# Antibody Fv variants against a TNase-like protein

The target was a TNase-like domain-containing protein from unclassified Leptolyngbya.

Target sequence: MRLCGIDAPALGQPIGNDAREKLRSLIYAAGNQVILVPSERDQNGQLLAEVFVTAGKGTEEEKLLNYEMVQAGMARHYKEYSDRCPNGGEILAEAEQEAKAKHLGLWTKR

Starting Fv (heavy chain HC and light chain LC, each numbered sequentially): VH: QVQLVQSGGGVVQPGRSLKLSCLASGYPKSFVSLNWVKQRPGRGLEWIGRINVVFDITHYNQDFKDRFTISRDKSKNTLYLQMNSLRPEDTAVYYCARSKRNVFYDWGQGTLVTVSS VL: DIQMTQSPSTLSASVGDRVTITCKASENIFDELSWYQQKPGKAPKLLIYGASKLHTGVPSRFSGSGSGTDFTLTISSLQPDDFATYYCGQGASINLTFGQGTKVEVK

Computed backbone of the complex, before any changes:
């Protein structure tokens, strides 16, 4: 399964480990429960999906992991597949712009 | 508590325009959409489109997008459906509905639109 | 677009009956199916989401099953309050579609 509309750093890179930890922390905060909203399979047969978690116990508010990863600078917006996601396109572009402006994760200047 | 209170319906002649309103409050806003759904008399439900409440990004059923426009006034918490070039087949009850992950959790009371000579 | 076909269109039943309504999708929608109840003159109400998950406040006599293309709503013991029209709706595509509805009426 791949997160629709995003491109995450490769495993084994410093930022790639941060991306994995961010993902784990979001899932853990939701009690290790995710809501999978599939859209289609890519050319390699992998499921493209949006993944939601609750924002916290006792709330109906939800977070979209695809968005949270981009907004935190842990993944790039992958524009060519973004139109296949209900919450892709401009939503993910705006998240990426915010992460760049705040110099988060992938966008940290040295 | 979620509230969806509709207004703006009525009887109009073919070729005219009408703007429906839905006052929408009391919901968490992240990844929530407000939708319009049409129901012709004695018929099923037909999705018209939606607007995301944070980003104001719209998606439309292709059958409606040429004549119908969805918009929102954030300061008034009000969703609108602008309907142009109305036809007799647009006679229906129109619902606004709040969705999460494409599931309609809350529905307004419906607004009747009648298009007749 | 994903076409949703319900069966039957109309169903006559008595209080206490087990009622089964089916919904078929024209392509795989995974578990992204919801069931709604509508009474005359009223807005629809959510019963079931994610094919089988009961919405808050919905009586446990309602259940949903299925995945992929074939889905079922079951009312285990029909009550007077359950005479209504039922719609399935898919959430798998950007363009949302509903079944044509199933009217459950008094026998």
């Amino acid at each position: 399964m791949r997160l629709c509309g995003i491109d995450a750093p490769a495993l084994g890179q410093p930022i790639g480990n941060d991306a994995r930890e961010k993902l784990r922390s979001l899932i853990y905060a939701a009690g290790n429960q995710v809501i999978l909203v599939p859209s289609e399979r890519d050319q390699n047969g992998q499921l493209l999906a949006e993944v939601f978690v609750t924002a916290g116990k006792g709330t109906e508010e939800e977070k979209l992991l695809n968005y949270e990863m981009v907004q935190a600078g842990m993944a790039r917006h992958y524009k060519e597949y973004s139109d296949r996601c209900p919450n892709g396109g401009e939503i993910l572009a705006e998240a990426e712009q915010e992460a760049k402006a705040k110099h988060l994760g992938l966008w940290t200047k040295r | 508590q979620v509230q969806l209170v509709q207004s703006g319906g009525g009887v109009v002649q073919p070729g005219r325009s009408l703007k429906l309103s839905c006052l929408a409050s009391g919901y968490p806003k992240s990844f929530v959409s407000l939708n319009w759904v049409k129901q012709r008399p004695g018929r099923g439900l037909e999705w018209i489109g939606r607007i995301n409440v944070v980003f104001d990004i719209t998606h439309y059923n292709q059958d409606f997008k040429d004549r119908f426009t969805i918009s929102r006034d954030k300061s008034k918490n009000t969703l609108y459906l602008q309907m142009n070039s109305l036809r007799p087949e647009d006679t229906a009850v129109y619902y606004c509905a709040r969705s999460k992950r494409n599931v309609f959790y809350d529905w307004g009371q419906g607004t009747l639109v009648t298009v007749s000579s | 677009d994903i076409q949703m076909t319900q069966s039957p269109s109309t169903l006559s039943a008595s209080v206490g009956d087990r009622v089964t309504i089916t919904c078929k999708a024209s392509e795989n929608i995974f578990d992204e199916l919801s069931w709604y109840q509508q009474k005359p003159g009223k807005a629809p109400k959510l019963l079931i989401y994610g094919a089988s998950k009961l919405h808050t406040g919905v009586p446990s006599r309602f259940s949903g099953s299925g995945s992929g293309t074939d889905f079922t709503l079951t009312i285990s013991s029909l009550q007077p309050d359950d005479f209504a029209t039922y719609y399935c709706g898919q959430g798998a595509s950007i363009n949302l579609t509903f079944g044509q509805g199933t009217k459950v009426e008094v026998k």

All structures and outcomes described here were computed, and none rests on a binding measurement.

## CDR-H1, CDR-H2 and neighboring loops

Variant 1 combined HC P28→K, F31→L and F55→L. P28 had rested against target E60 and E61, F31 against target F52, L64, Y67 and N87, and F55 against target Y67, I91 and E94. The combination was computed to be strongly unfavorable, and the starting design remained the incumbent. No reliable binding mode emerged. Replacing both aromatic rings may have removed too much packing, but the mutations could not be judged separately.

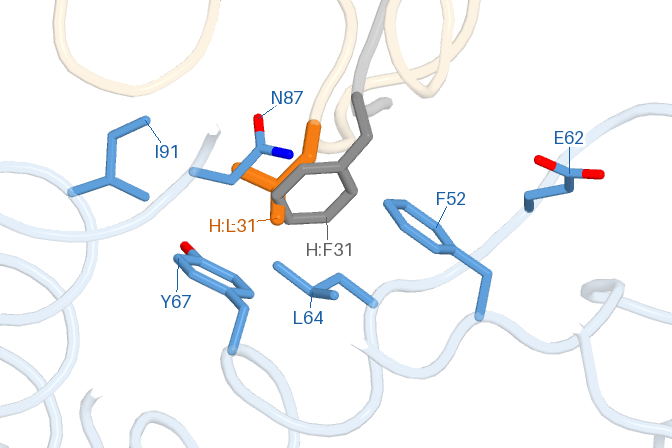
HC F31→L, with the old side chain in gray, the new one in orange, and target F52, E62, L64, Y67, N87 and I91 in blue. In every panel, a dashed line is a polar contact in that particular model; the description keeps to bonds found in a majority of the models.

Variant 2 made only HC F31→Y, in the largely hydrophobic patch of target F52, L64, Y67 and N87. This was computed to be unfavorable. Tyrosine kept F52 and L64 and reached target K63, but lost Y67 and N87. The added hydroxyl probably fitted the patch poorly and displaced the ring.

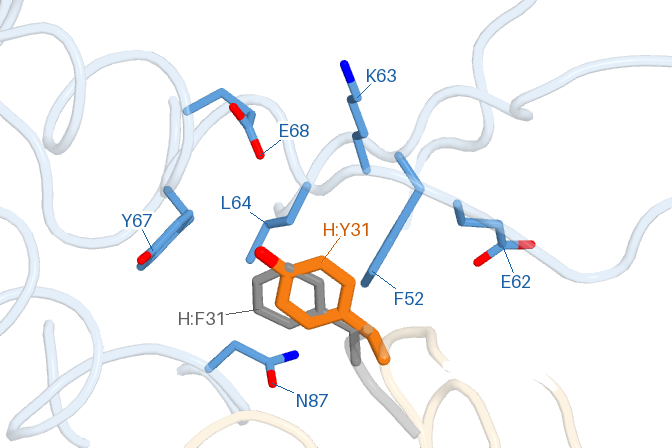
HC F31→Y with target F52, E62, K63, L64, Y67 and N87.

Variant 3 carried HC P28→G, N52→R and K100→R. P28 had lain on target E60 and E61, N52 had grazed target N87 and I91, and K100 had formed a salt bridge with target E62. The computed effect was strongly unfavorable, with no dependable placement of the Fv. Glycine may have loosened CDR-H1, or either arginine may have been too bulky.

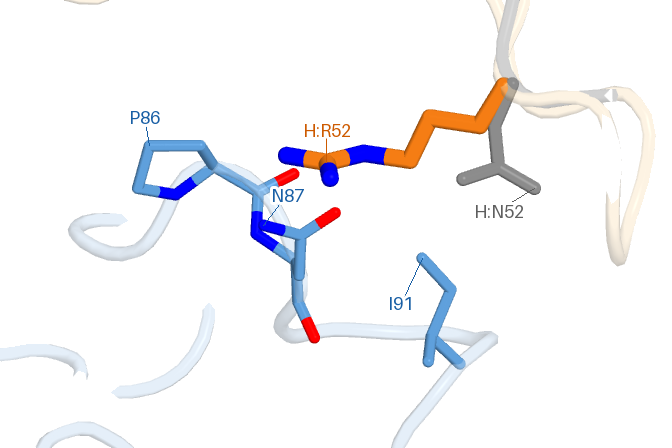
HC N52→R, laid onto the earlier design's pose, with target P86, N87 and I91.

In variant 4, HC R50→H replaced a residue that only brushed target P86. The change was computed to be neutral and was not retained. Histidine made no persistent target contact, and HC R101 lost its packing on target V37. R50 apparently contributed little at this stage.

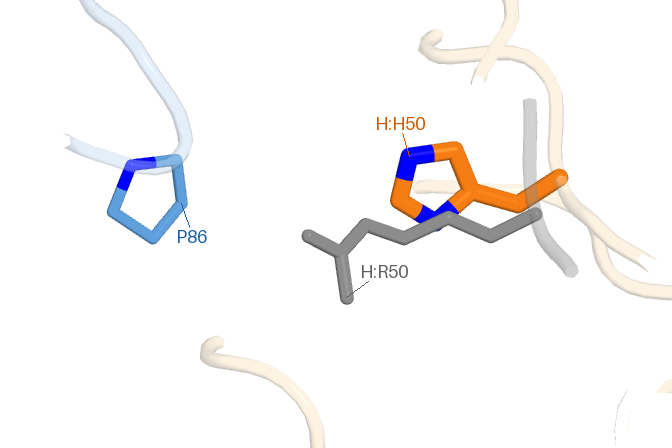
HC R50→H beside target P86.

Variant 5 paired HC P28→R, next to target E60 and E61, with LC F30→S, whose ring had covered target P38 and L47. Together they were computed to be strongly unfavorable, and the complex could not be modelled with confidence. Any attraction between arginine and the glutamates was perhaps outweighed by losing the rigid proline, the aromatic ring, or both.

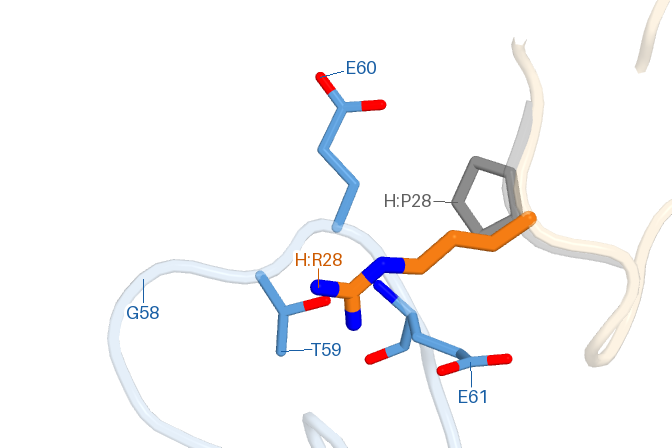
HC P28→R, laid onto the earlier design's pose, with target G58, T59, E60 and E61.

Variant 6 joined HC S30→G with LC F30→Y. The serine had hydrogen-bonded to the backbone of target E62, and the phenylalanine had contacted target P38 and L47. The pair was computed to be strongly unfavorable. No trustworthy pose was obtained, so the contacts offered no explanation.

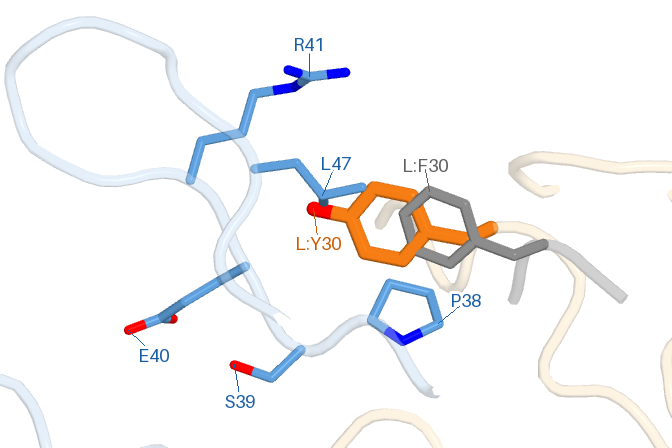
LC F30→Y with target P38, S39, E40, R41 and L47.

Variant 7 introduced HC I57→W where isoleucine had packed against E90 and I91 of a target helix. This lone mutation was computed to be strongly unfavorable and left the binding mode uncertain. The indole was probably too large for the space beside the helix.

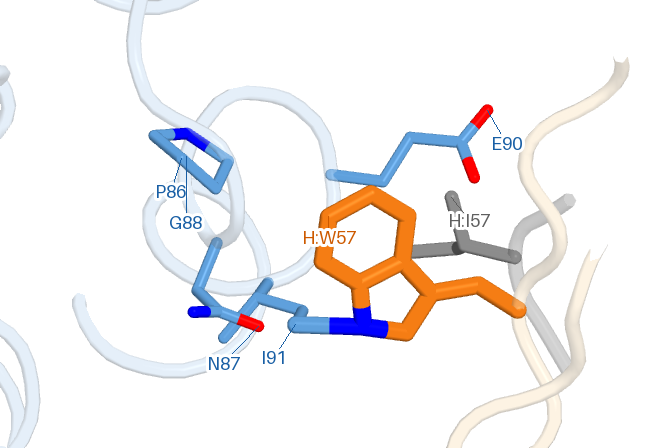
HC I57→W with target P86, N87, G88, E90 and I91.

## The light chain and CDR-H3 around target P38 and P86

In variant 8, LC E32→Q altered a residue lying against target P38. The mutation was computed to be favorable, and this variant became the incumbent. Glutamine touched target V37 as well as P38. Elsewhere, HC F31 reached target I91, and hydrogen bonds formed from HC R50 to the target P86 backbone and from HC H59 to target E90, although HC P28 lost target E61. A neutral amide was probably easier than a carboxylate to bury against nonpolar residues on this acidic surface.

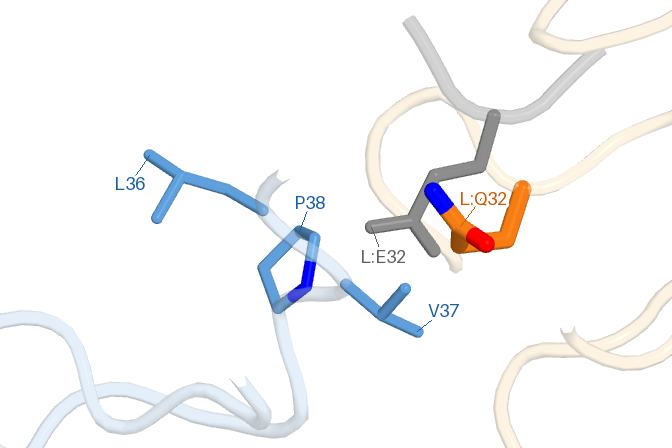
LC E32→Q with target L36, V37 and P38.

Variant 9 tested HC N102→R at a position in marginal contact with target P86 and N87. The computed result was unfavorable. Arginine packed on P86, but the HC R50 and H59 hydrogen bonds disappeared, as did a contact between LC F30 and target E40. The longer side chain may have crowded its neighbors around P86.

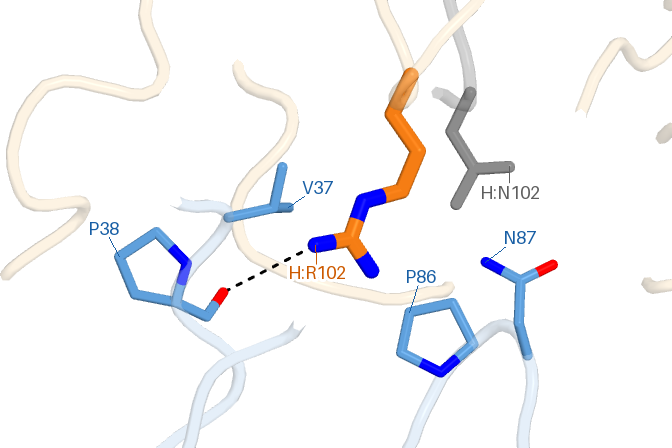
HC N102→R with target V37, P38, P86 and N87.

Variant 10 combined HC I57→L, at target E90 and I91, with HC R101→T. R101 had lain across target I35, V37 and F52 while forming a salt bridge with target E62. This variant was computed to be strongly unfavorable, and the pose shifted. Threonine kept the nonpolar contacts without the salt bridge, while leucine left the helix for target G88. Either loss could have destabilized the original arrangement.

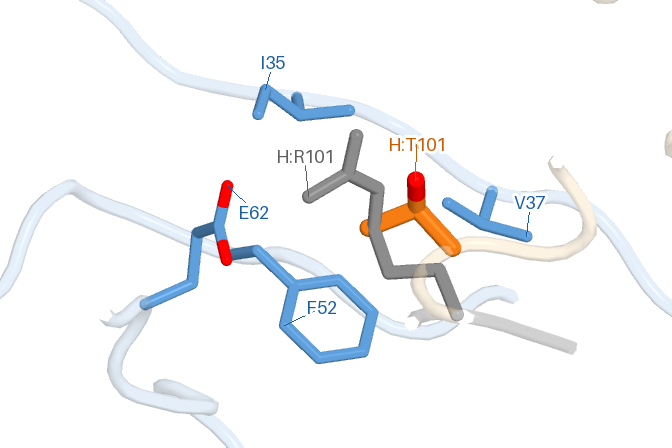
HC R101→T with target I35, V37, F52 and E62.

Variant 11 carried LC F30→Y and A92→F. In the incumbent, F30 spanned target P38, S39, E40 and L47, whereas A92 scarcely reached target P86. The pair was computed to be neutral and was not adopted. Tyrosine kept P38 and L47 and hydrogen-bonded to target R41. F92 covered the patch that F30 had spanned, and its backbone bonded to target S39. Loss of the HC R50 and H59 hydrogen bonds may have offset these gains.

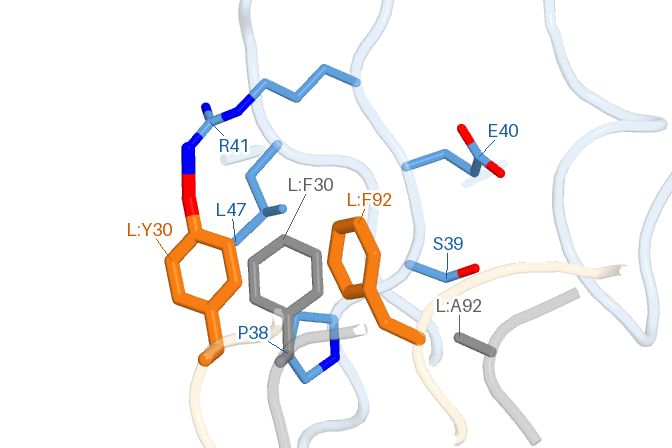
LC F30→Y and A92→F with target P38, S39, E40, R41 and L47.

Variant 12 comprised HC K29→R, HC F55→L and LC F30→N. K29 had skimmed target E61, F55 had rested on target Y67 and I91, and F30 had covered target P38 to E40 and L47. The set was computed to be unfavorable. Arginine found no stable partner, while leucine preserved the helix contacts and added target E94. Asparagine bonded to the target S39 backbone but packed only on P38. That reduced coverage was a plausible cause, as was renewed loss of the HC R50 and H59 bonds.

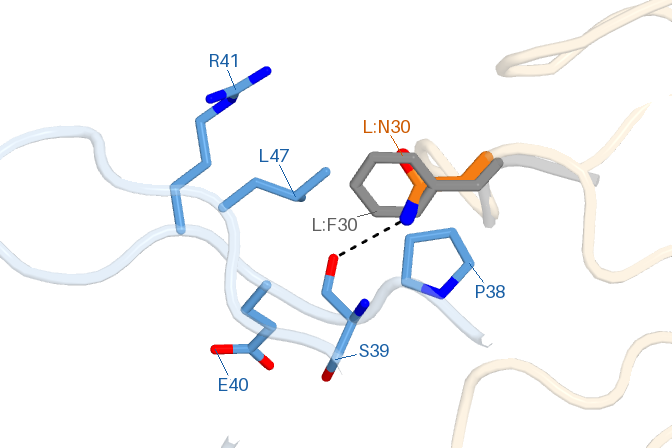
LC F30→N with target P38, S39, E40, R41 and L47.

## The target helices, E62 and their surroundings

Variant 13 made HC F55→D and I57→H, replacing residues that had packed on target Y67 and I91, and on target E90 and I91, respectively. The outcome was computed to be unfavorable. Aspartate still touched I91 and bonded to its backbone, but lost Y67 and sat near the like charge of E90. Histidine had no lasting target contact. Repulsion and reduced packing probably both contributed.

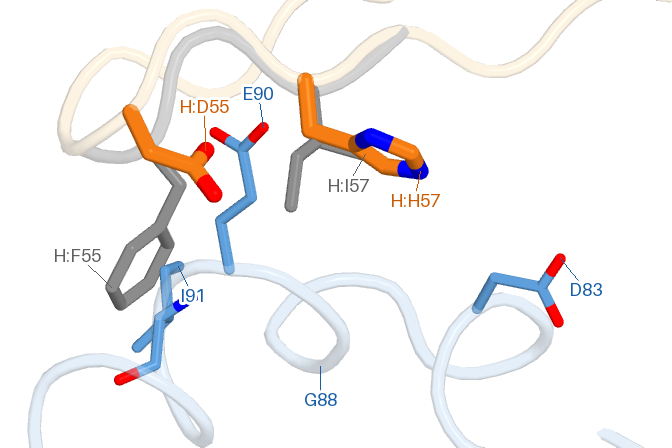
HC F55→D and I57→H, with the old binder laid onto the new pose, beside target D83, G88, E90 and I91.

Variant 14 made the single mutation HC R101→K, at the residue linking target I35, V37 and F52 with target E62. It was computed to be strongly unfavorable, yielding no credible pose. Positive charge alone was thus insufficient. Taken with the threonine variant, this suggested that the site needed arginine's reach and flat guanidinium group to combine packing with ion pairing.

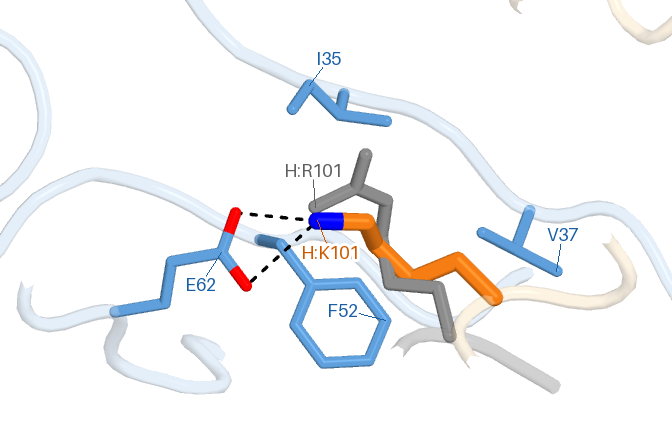
HC R101→K with target I35, V37, F52 and E62.

Variant 15 paired HC S30→G with HC F31→M. In the incumbent, S30 lay against target E61, and F31 against target F52, L64, N87 and I91. Computed to be favorable, the pair was carried into a new incumbent. Glycine hardly touched the target. Methionine packed on F52, L64, I91 and target Y67, and its backbone hydrogen-bonded to that of target E62. HC V54 also gained Y67 and I91. A flexible nonpolar side chain may have let the loop settle closer, though neither mutation was tested alone. S30→G had also appeared in variant 6, so its effect may have depended on context.

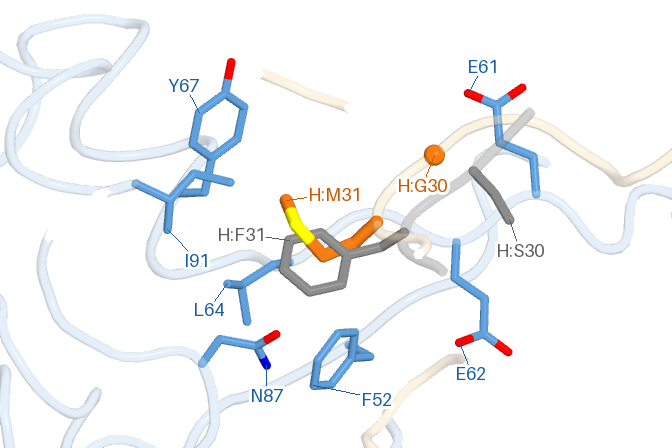
HC S30→G and F31→M with target F52, E61, E62, L64, Y67, N87 and I91.

Variant 16 combined HC N52→L, HC F55→H and LC I94→K. N52 had grazed target N87 and I91, F55 by then contacted target Y67, I91, E94, A95 and E98, and I94 rested on target G88. The combination was computed to be favorable and became the incumbent. Leucine packed on N87 and I91. Histidine hydrogen-bonded to Y67 and stayed against E94 and E98. Lysine formed salt bridges with target D83 and E90, while HC H59 lost its packing on E90. Each new side chain appeared to match the polarity of its surroundings, but their shares of the gain were unresolved.

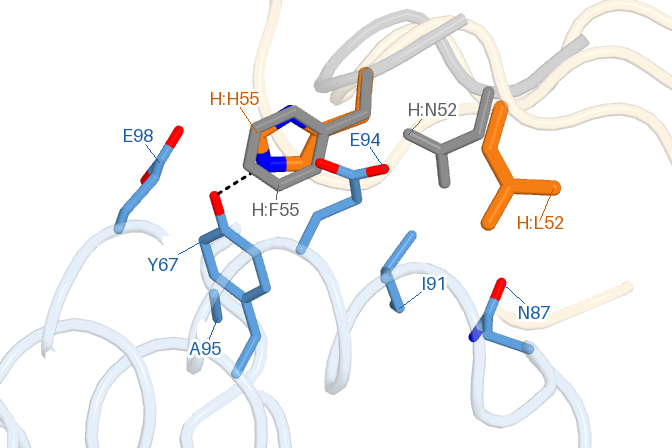
HC N52→L and F55→H with target Y67, N87, I91, E94, A95 and E98.

## The interface as a whole

Variant 16 was the best design overall, carrying HC S30→G, F31→M, N52→L and F55→H, with LC E32→Q and I94→K. Relative to the start, these mutations together were computed to be strongly favorable, and the interface was predicted with confidence.

Final sequence: VH: QVQLVQSGGGVVQPGRSLKLSCLASGYPKGMVSLNWVKQRPGRGLEWIGRILVVHDITHYNQDFKDRFTISRDKSKNTLYLQMNSLRPEDTAVYYCARSKRNVFYDWGQGTLVTVSS VL: DIQMTQSPSTLSASVGDRVTITCKASENIFDQLSWYQQKPGKAPKLLIYGASKLHTGVPSRFSGSGSGTDFTLTISSLQPDDFATYYCGQGASKNLTFGQGTKVEVK

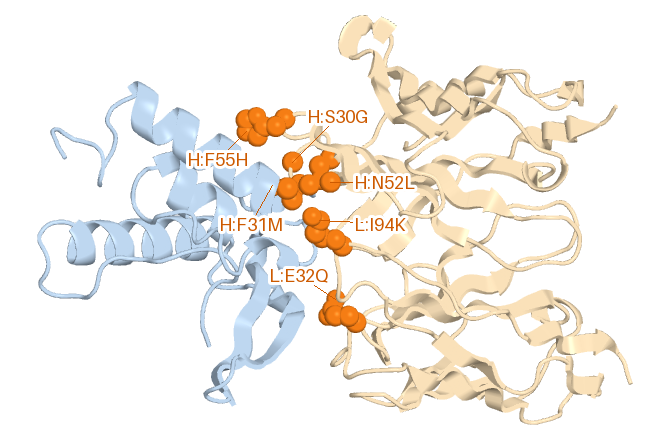
The final complex, with the target in pale blue, the binder in pale orange and side chains differing from the start as orange spheres.

The predictions favored a nonpolar core against target F52, L64, Y67 and I91, supplied by methionine at HC 31 alongside HC L52, V54 and I57. Around it, they favored positive charges facing target acids: HC K100 and especially R101 at E62, and LC K94 at D83 and E90. HC H55 offered a hydrogen-bonding ring to target Y67, while HC R50 and N102 bonded to the target P86 backbone and HC H59 to target E90. Along the target strand, the predictions favored neutral glutamine at LC 32 and an aromatic ring at LC 30.

The single mutations argued against tyrosine at HC 31, tryptophan at HC 57, lysine at HC 101 and arginine at HC 102. With less certainty, because they arose only in combinations, the predictions also disfavored replacing HC P28, putting a small polar residue at LC 30, and bringing an acidic side chain near target E90.